Designing a minibinder for a putative gamma-glutamylcyclotransferase

How does a small protein hold on to a surface where oily and charged groups lie side by side? That was the problem posed by a site on a putative gamma-glutamylcyclotransferase from Methanocella sp. CWC-04, where tyrosines and isoleucines sat among acidic and basic side chains. Covering nonpolar surface generally pays, but stripping water from a nearby charge is costly unless it finds a new partner.

The target sequence was: MEILNTNSNFLSPVMEKSYNLFSYGTLMEEACVKEVIGRVPEMKPALVEGFHRFFDTDIGYYSARMETGVSIEGVLLMGLSDNEINSLDEYEGVRYGIYERAGVKARIVENGMVVDAFIYVKGKKRFIRH

The binder, a helical protein of 69 residues, began as: MSILRQVRKKFPGLSEEEIKRIDNIFAEVFEKYTSDEELERLIKEAAEKYGQELTPELIEFMAEIVESV

In silico complex, binder last:
């Protein structure tokens, strides 16, 4: 009988998870990013196709929505940890329904490379105010 | 700026458990909020639900945050 120890041991975790975030508002600024996650990660100009950036008067900030045939320009924050993503979710008010985190493909401007990234878009919860 | 970061900055004596309860309070208030007139009532009701004592100063600050969103 072969030693099956190799199956379990050879399937060791390969690497820690690492995430990218595409930003198109306040998180494009190094100072803001440092305030939120405690460091400035690698930041690169990038594009996300199929989204439209607009000023959302309901919340007083820029937001994004899907729209075929257009792209949104922004900055890709690279190599983020789970904890850093949690801090960014808190910053964006995800729990309160202000923004929602979704997945997108981002194209890095300098080399055309496409990577998976998160994007914060307008949350599904509606605020009704006087 | 992050809602909870604003609270931590203005009231640095709050424990992490208190911040978690305040997070819950904000979540409930944002869910129910329909007018500025009811904000302090909603905050007080949620605080009672989650067992968090809030000073009048903190209640006012929390209401100001909700109004500004």
């Amino acid at each position: 009988m072969e030693i099956l120890n190799t199956n379990s041991n050879f399937l060791s975790p390969v690497m820690e998870k690492s995430y990218n975030l595409f930003s198109y508002g306040t998180l494009m600024e190094e100072a803001c990013v440092k305030e939120v996650i405690g460091r400035v990660p690698e930041m690169k100009p990038a594009l996300v196709e199929g989204f439209h950036r607009f000023f959302d008067t309901d919340i007083g900030y820029y937001s994004a929505r899907m729209e075929t045939g257009v792209s949104i320009e922004g900055v890709l924050l690279m190599g983020l940890s789970d904890n850093e993503i949690n801090s960014l979710d808190e910053y964006e008010g995800v729990r309160y329904g202000i923004y929602e985190r979704a997945g997108v493909k981002a194209r890095i401007v300098e080399n055309g490379m496409v990577v998976d990234a998160f994007i914060y878009v307008k949350g599904k919860k509606r605020f009704i105010r006087h | 700026m992050s809602i909870l970061r604003q609270v931590r900055k203005k009231f640095p004596g709050l424990s992490e458990e208190e911040i978690k309860r305040i997070d819950n309070i904000f979540a409930e208030v944002f869910e129910k909020y329909t007018s500025d007139e009811e904000l302090e009532r909603l905050i007080k009701e949620a605080a009672e639900k989650y067992g968090q004592e809030l000073t009048p100063e903190l209640i006012e600050f929390m209401a100001e945050i909700v109004e500004s969103v």

All the structures and binding effects here were predicted by computer, and none was measured at the bench. Each variant was made from the best design up to that point, which I'll call the parent sequence. Changes always refer to the binder.

1. We begin with T34E, which left predicted affinity about the same. T34 sat in a binder loop and only grazed the target's I128, R129 and H130. You might expect a glutamate to pair with that arginine, but it formed no lasting contact with the target. The change was not kept.

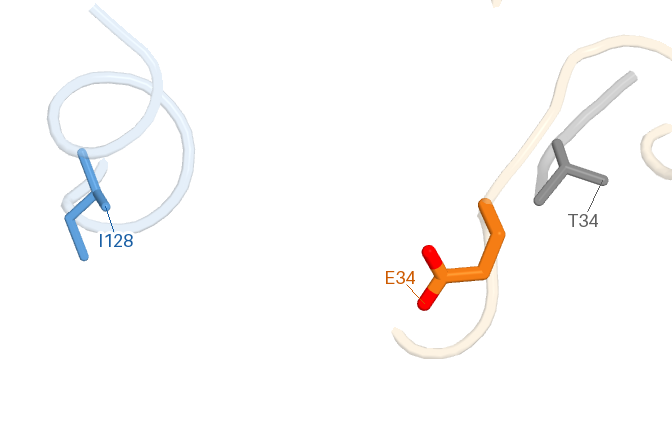
T34E is shown near target I128, with the old side chain in gray, the new one in orange and the target in blue. Each close-up shows one of several predicted models, with close polar atoms joined by dashes; the text follows the consensus of the predictions, so the two can differ.

2. R5E and D23A together lowered predicted affinity. R5, in the binder's first helix, had rested against target E35. D23, in the second, had nestled against target R95 and Y96, forming a salt bridge to the arginine and a hydrogen bond to the tyrosine. The variant could not be placed reliably. Either facing an acid with an acid or removing those polar bonds could have been responsible.

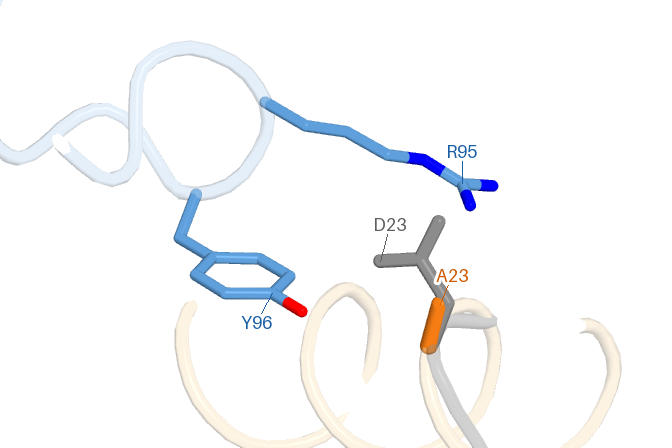
D23A is shown with target R95 and Y96, the variant overlaid on the parent's pose.

3. With F30W and E31D, both in the second helix, predicted affinity was lower. F30 had lain against target Y96 and F127, while E31 only brushed target K125. The variant's binding position was uncertain. The larger tryptophan may have crowded its aromatic neighbours, though aspartate is also a poorer helix former than glutamate.

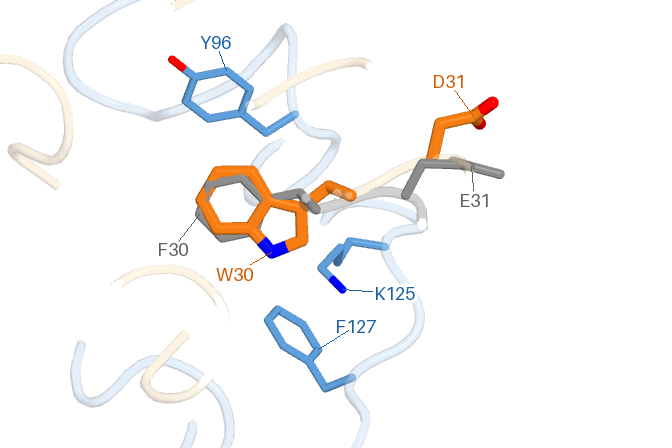
F30W and E31D are shown with target Y96, K125 and F127.

4. The charge reversal E48K made no appreciable difference to predicted affinity. Neither side chain at this third-helix position kept any contact with the target, which probably explains the indifference. The parent sequence stayed as it was.

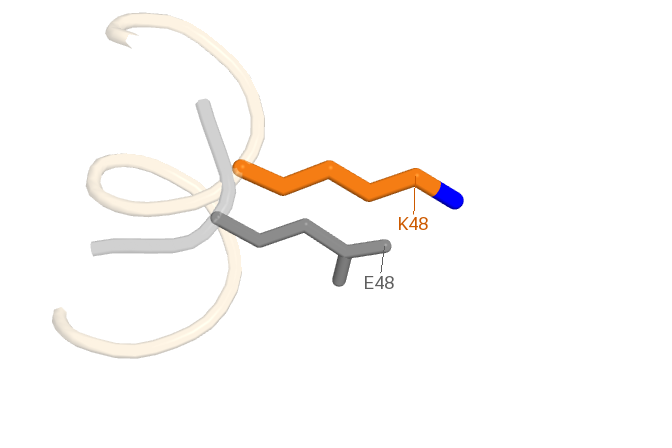
E48K is shown, with no target residue near enough to draw.

5. Pairing R5I with E31K gave lower predicted affinity. The original residues had lain against target E35 and marginally near target K125, respectively, and no dependable arrangement emerged for their replacements. A branched isoleucine may have fitted poorly where a flexible chain had been, or the new lysine may have repelled K125.

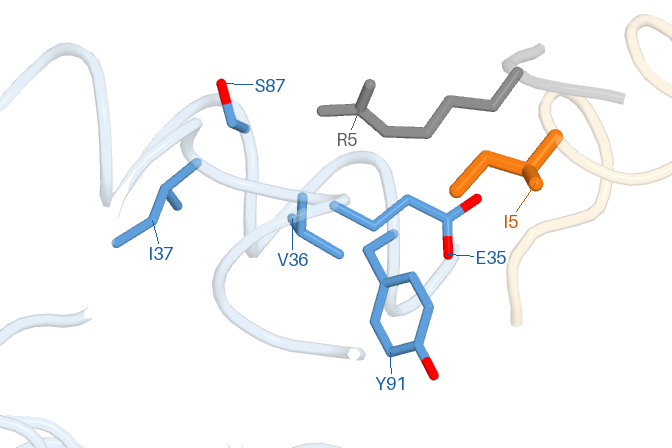
R5I is shown with target E35, V36, I37, S87 and Y91.

6. Back in the loop, T34W lowered predicted affinity. Threonine had only skirted target I128, R129 and H130, yet with tryptophan the complex was no longer well defined. Since glutamate had been tolerated here, I would suspect the bulk of the rings.

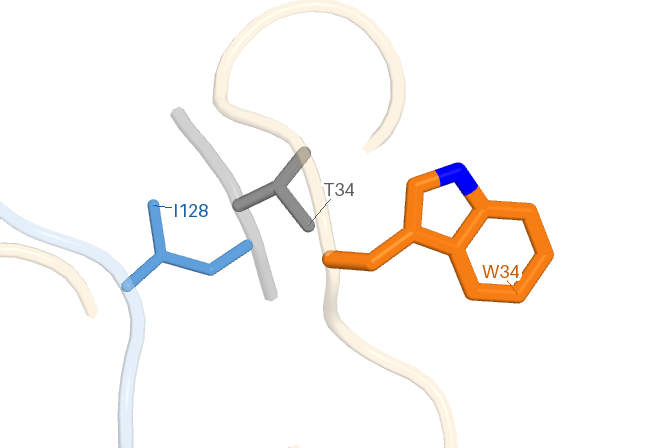
T34W is shown beside target I128.

7. At the binder's amino terminus, M1P and S2G made predicted affinity much higher. M1 had hardly reached target Y91, whereas proline settled against target Y61, E92 and Y99. S2 had leaned on Y91, and glycine instead made a hydrogen bond with it, backbone to backbone. Proline rings sit well against aromatic faces, and glycine's flexibility may have let the main chain approach, but we cannot divide the credit. This variant became the parent sequence.

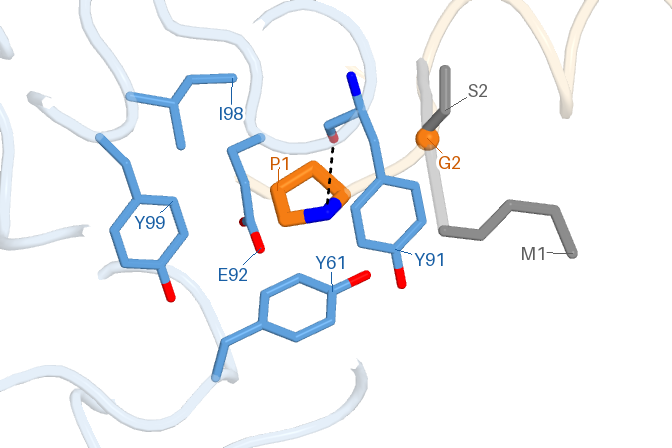
M1P and S2G are shown with target Y61, Y91, E92, I98 and Y99, the old binder overlaid on the new pose.

8. Predicted affinity was much lower with F30V. In the new parent sequence, F30 touched both Y96 and I98 of the target, and valine reached only Y96. The smaller side chain presumably left part of this nonpolar patch uncovered.

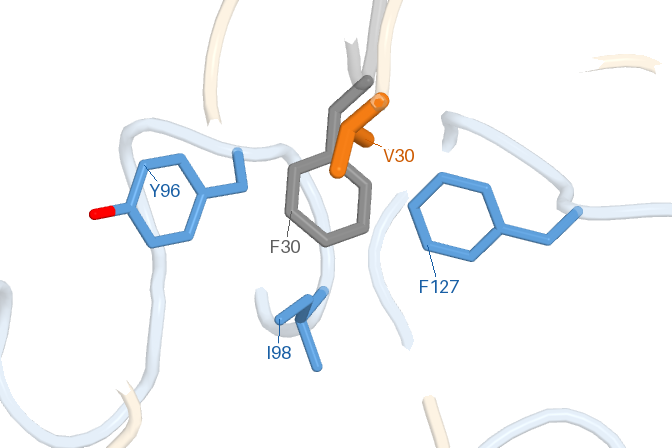
F30V is shown with target Y96, I98 and F127.

9. The combination of N24I and D36W sent predicted affinity far lower. N24, in the second helix, had hydrogen-bonded to target R95, and D36, in the third, had formed a salt bridge with target R129. No trustworthy placement was found for the variant. Both changes offered an arginine a hydrophobic group in place of a polar partner, so either could have done the damage.

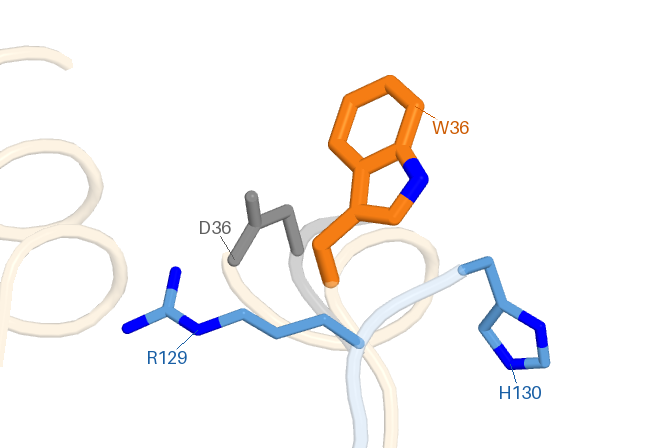
D36W is shown with target R129 and H130.

10. For R5M, predicted affinity was higher. Arginine had lain along target E35 and, in this parent sequence, formed a salt bridge with it. Methionine gave up the charge pair but stayed against E35 and also reached target V36. Elsewhere, binder Y33 lost its contact with target R129, and binder V66 lost its backbone hydrogen bond to the same residue. The added nonpolar fit apparently outweighed these losses, and R5M joined M1P and S2G in the parent sequence.

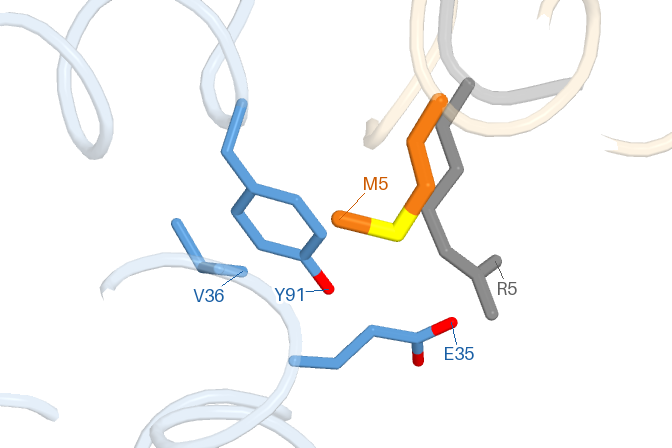
R5M is shown with target E35, V36 and Y91.

11. Next door in the first helix, L4Y resulted in much lower predicted affinity. Leucine had rested against target E90, and with tyrosine the binder had no convincing position. The ring may have been too large for that space.

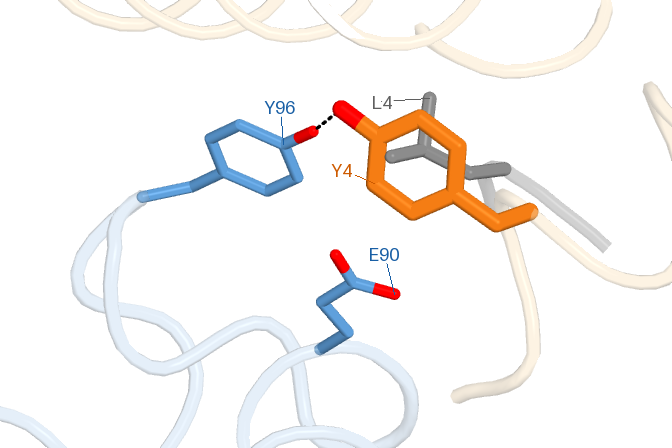
L4Y is shown with target E90 and Y96.

12. Predicted affinity was essentially unchanged by F26I. Both side chains met target Y96 from the second helix, suggesting that this contact did not require a ring. Binder M5 also picked up target Y91, and binder K9 came to lie against target E35, without a clear net benefit. The parent sequence kept F26.

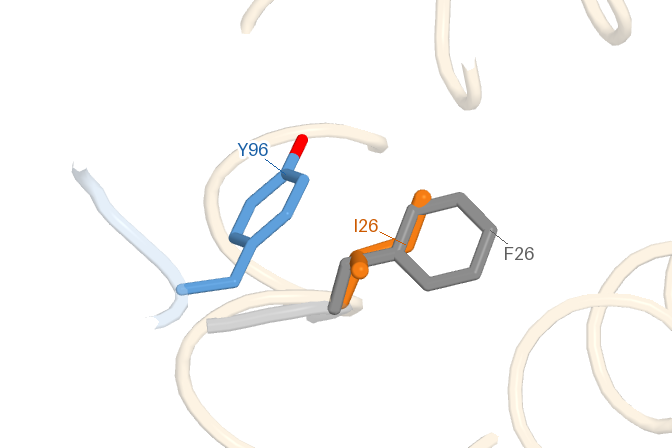
F26I is shown beside target Y96.

13. L4F sharply lowered predicted affinity. Where leucine had contacted target E90, phenylalanine contacted target Y96, and the neighbouring binder M5 traded target V36 for Y91. Together with the tyrosine result, this suggested that an aromatic ring here disturbed the seating of the first helix.

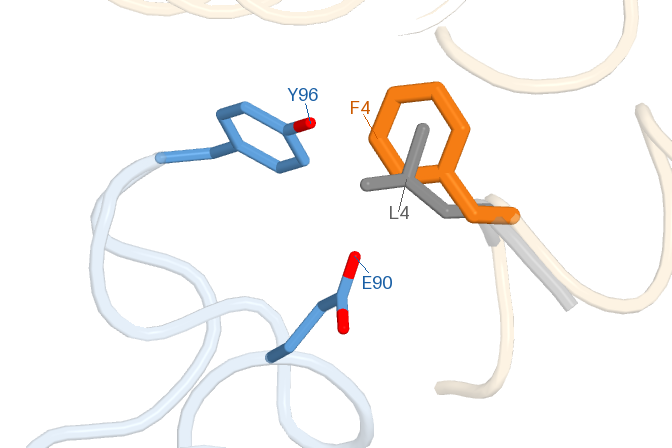
L4F is shown with target E90 and Y96.

14. A variant carrying R8H and F30H had much lower predicted affinity. R8, in the first helix, had formed a salt bridge with target E90, and the shorter, mostly neutral histidine found no stable partner. At binder position 30, histidine retained target Y96 but exchanged F127 for K125, to which it hydrogen-bonded. Binder P1 and M5 gained contact with target Y91, while binder D23 ended up near the like charge of E90. The lost salt bridge, the more polar ring and that repulsion could all have contributed.

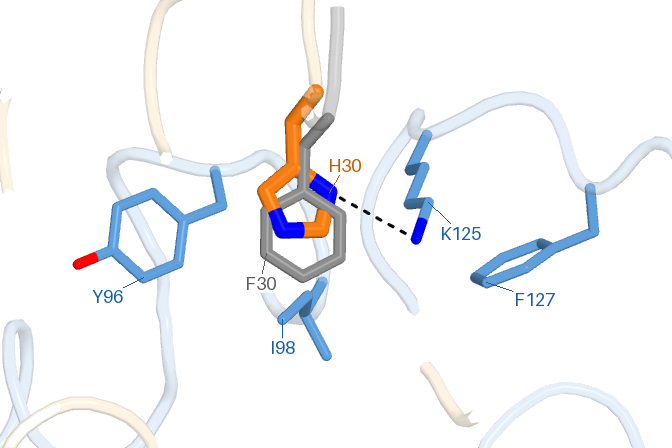
F30H is shown with target Y96, I98, K125 and F127.

15. When R8Y was combined with V69S, predicted affinity came out far lower. Tyrosine offered no steady replacement for the bridge to target E90. At the binder's tail, serine made a backbone hydrogen bond to target R129 but gave up valine's nonpolar contacts with target I59 and I98. Binder P1 and M5 gained target Y91 while losing E92 and V36, respectively, and binder D23 again approached E90. Neither change could be blamed alone.

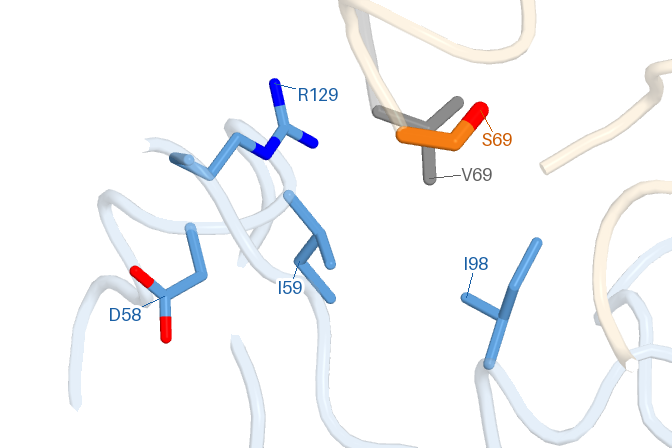
V69S is shown with target D58, I59, I98 and R129.

16. On its own, D23V made predicted affinity much lower. Valine could supply neither the salt bridge to target R95 nor the side-chain hydrogen bond to target Y96, and the modelled complex became unreliable. This pointed to the carboxylate as an anchor, although valine's branched shape may have added to the cost.

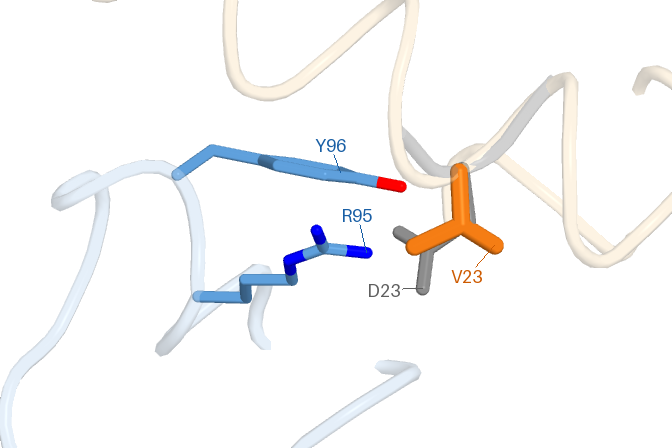
D23V is shown with target R95 and Y96, the variant overlaid on the parent's pose.

17. L4I with F30L yielded far lower predicted affinity. Isoleucine preserved the contact with target E90, and binder M5 gained target Y91. Leucine at position 30 kept target Y96 and added a backbone hydrogen bond to target K125, but lost F127. A need for the phenyl ring would fit the F30V result, though the change at position 4 could also have mattered.

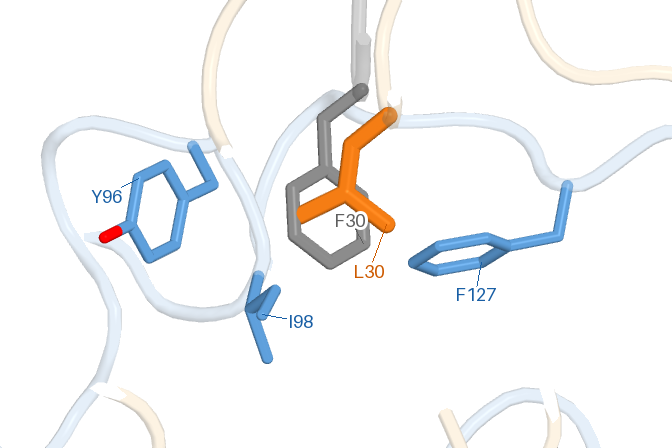
F30L is shown with target Y96, I98 and F127.

18. With P1K and D23N, predicted affinity was lower. Lysine kept proline's target neighbours, Y61, E92 and Y99, and added contact with Y91, a salt bridge to E92 and a backbone hydrogen bond to Y61. Binder F30 also gained a backbone hydrogen bond to target K125. Asparagine hydrogen-bonded to target R95 and Y96, but lost the salt bridge and the close fit against Y96. The missing charge may have outweighed those gains, or proline's rigidity may have been missed. Neither change was retained.

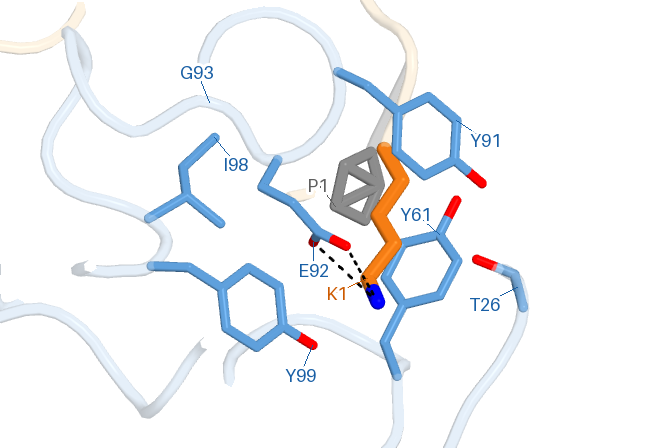
P1K is shown among target residues including Y61, Y91, E92 and Y99.

So where did we end up? The best design was variant 10, which carried M1P, S2G and R5M. Its predicted affinity was much higher than that of the starting design, and its interface was modelled with confidence.

Its sequence was: PGILMQVRKKFPGLSEEEIKRIDNIFAEVFEKYTSDEELERLIKEAAEKYGQELTPELIEFMAEIVESV

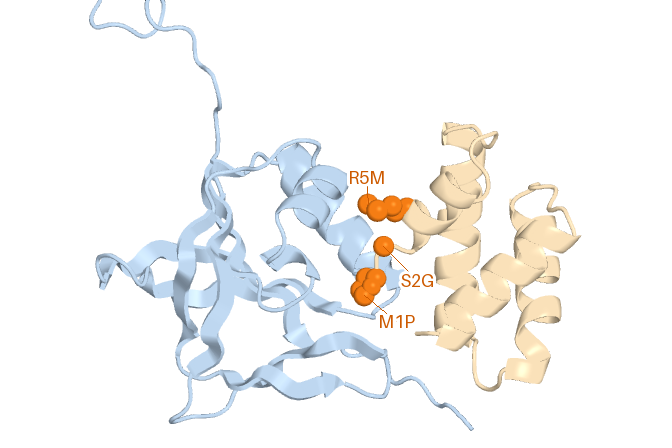
The whole final complex is shown with the target in pale blue, the binder in pale orange and the side chains that differ from the start as orange spheres.

What did this target want from a binder? At the amino terminus, the predictions favored proline followed by glycine, tested as a pair, with the ring against target Y61, E92 and Y99 and the backbone bonded to Y91. Along the first helix they favored leucine at position 4 beside target E90, and a flexible, nonpolar methionine at position 5 over target E35 and V36. Binder R8 and K9 supplied positive partners for those same acids, though neither was tested alone.

On the second helix, the predictions favored aspartate at position 23, engaging target R95 and Y96, and phenylalanine at position 30, spanning target Y96 and F127. Binder I3, F26 and A27 completed the nonpolar surroundings of Y96, with isoleucine serving about equally well at 26. Polar residues at binder positions 24, 31 and 36 and a nonpolar one at 69 also looked worth keeping, though that evidence came only from paired changes.

The predictions argued against aromatic rings at binder position 4, tryptophan at 34, loss of the carboxylate at 23, and shrinking or otherwise replacing the phenylalanine at 30. New charges at 34 and 48 bought nothing, and extra hydrogen bonds did not rescue variants that gave up the central salt bridge or the phenyl ring.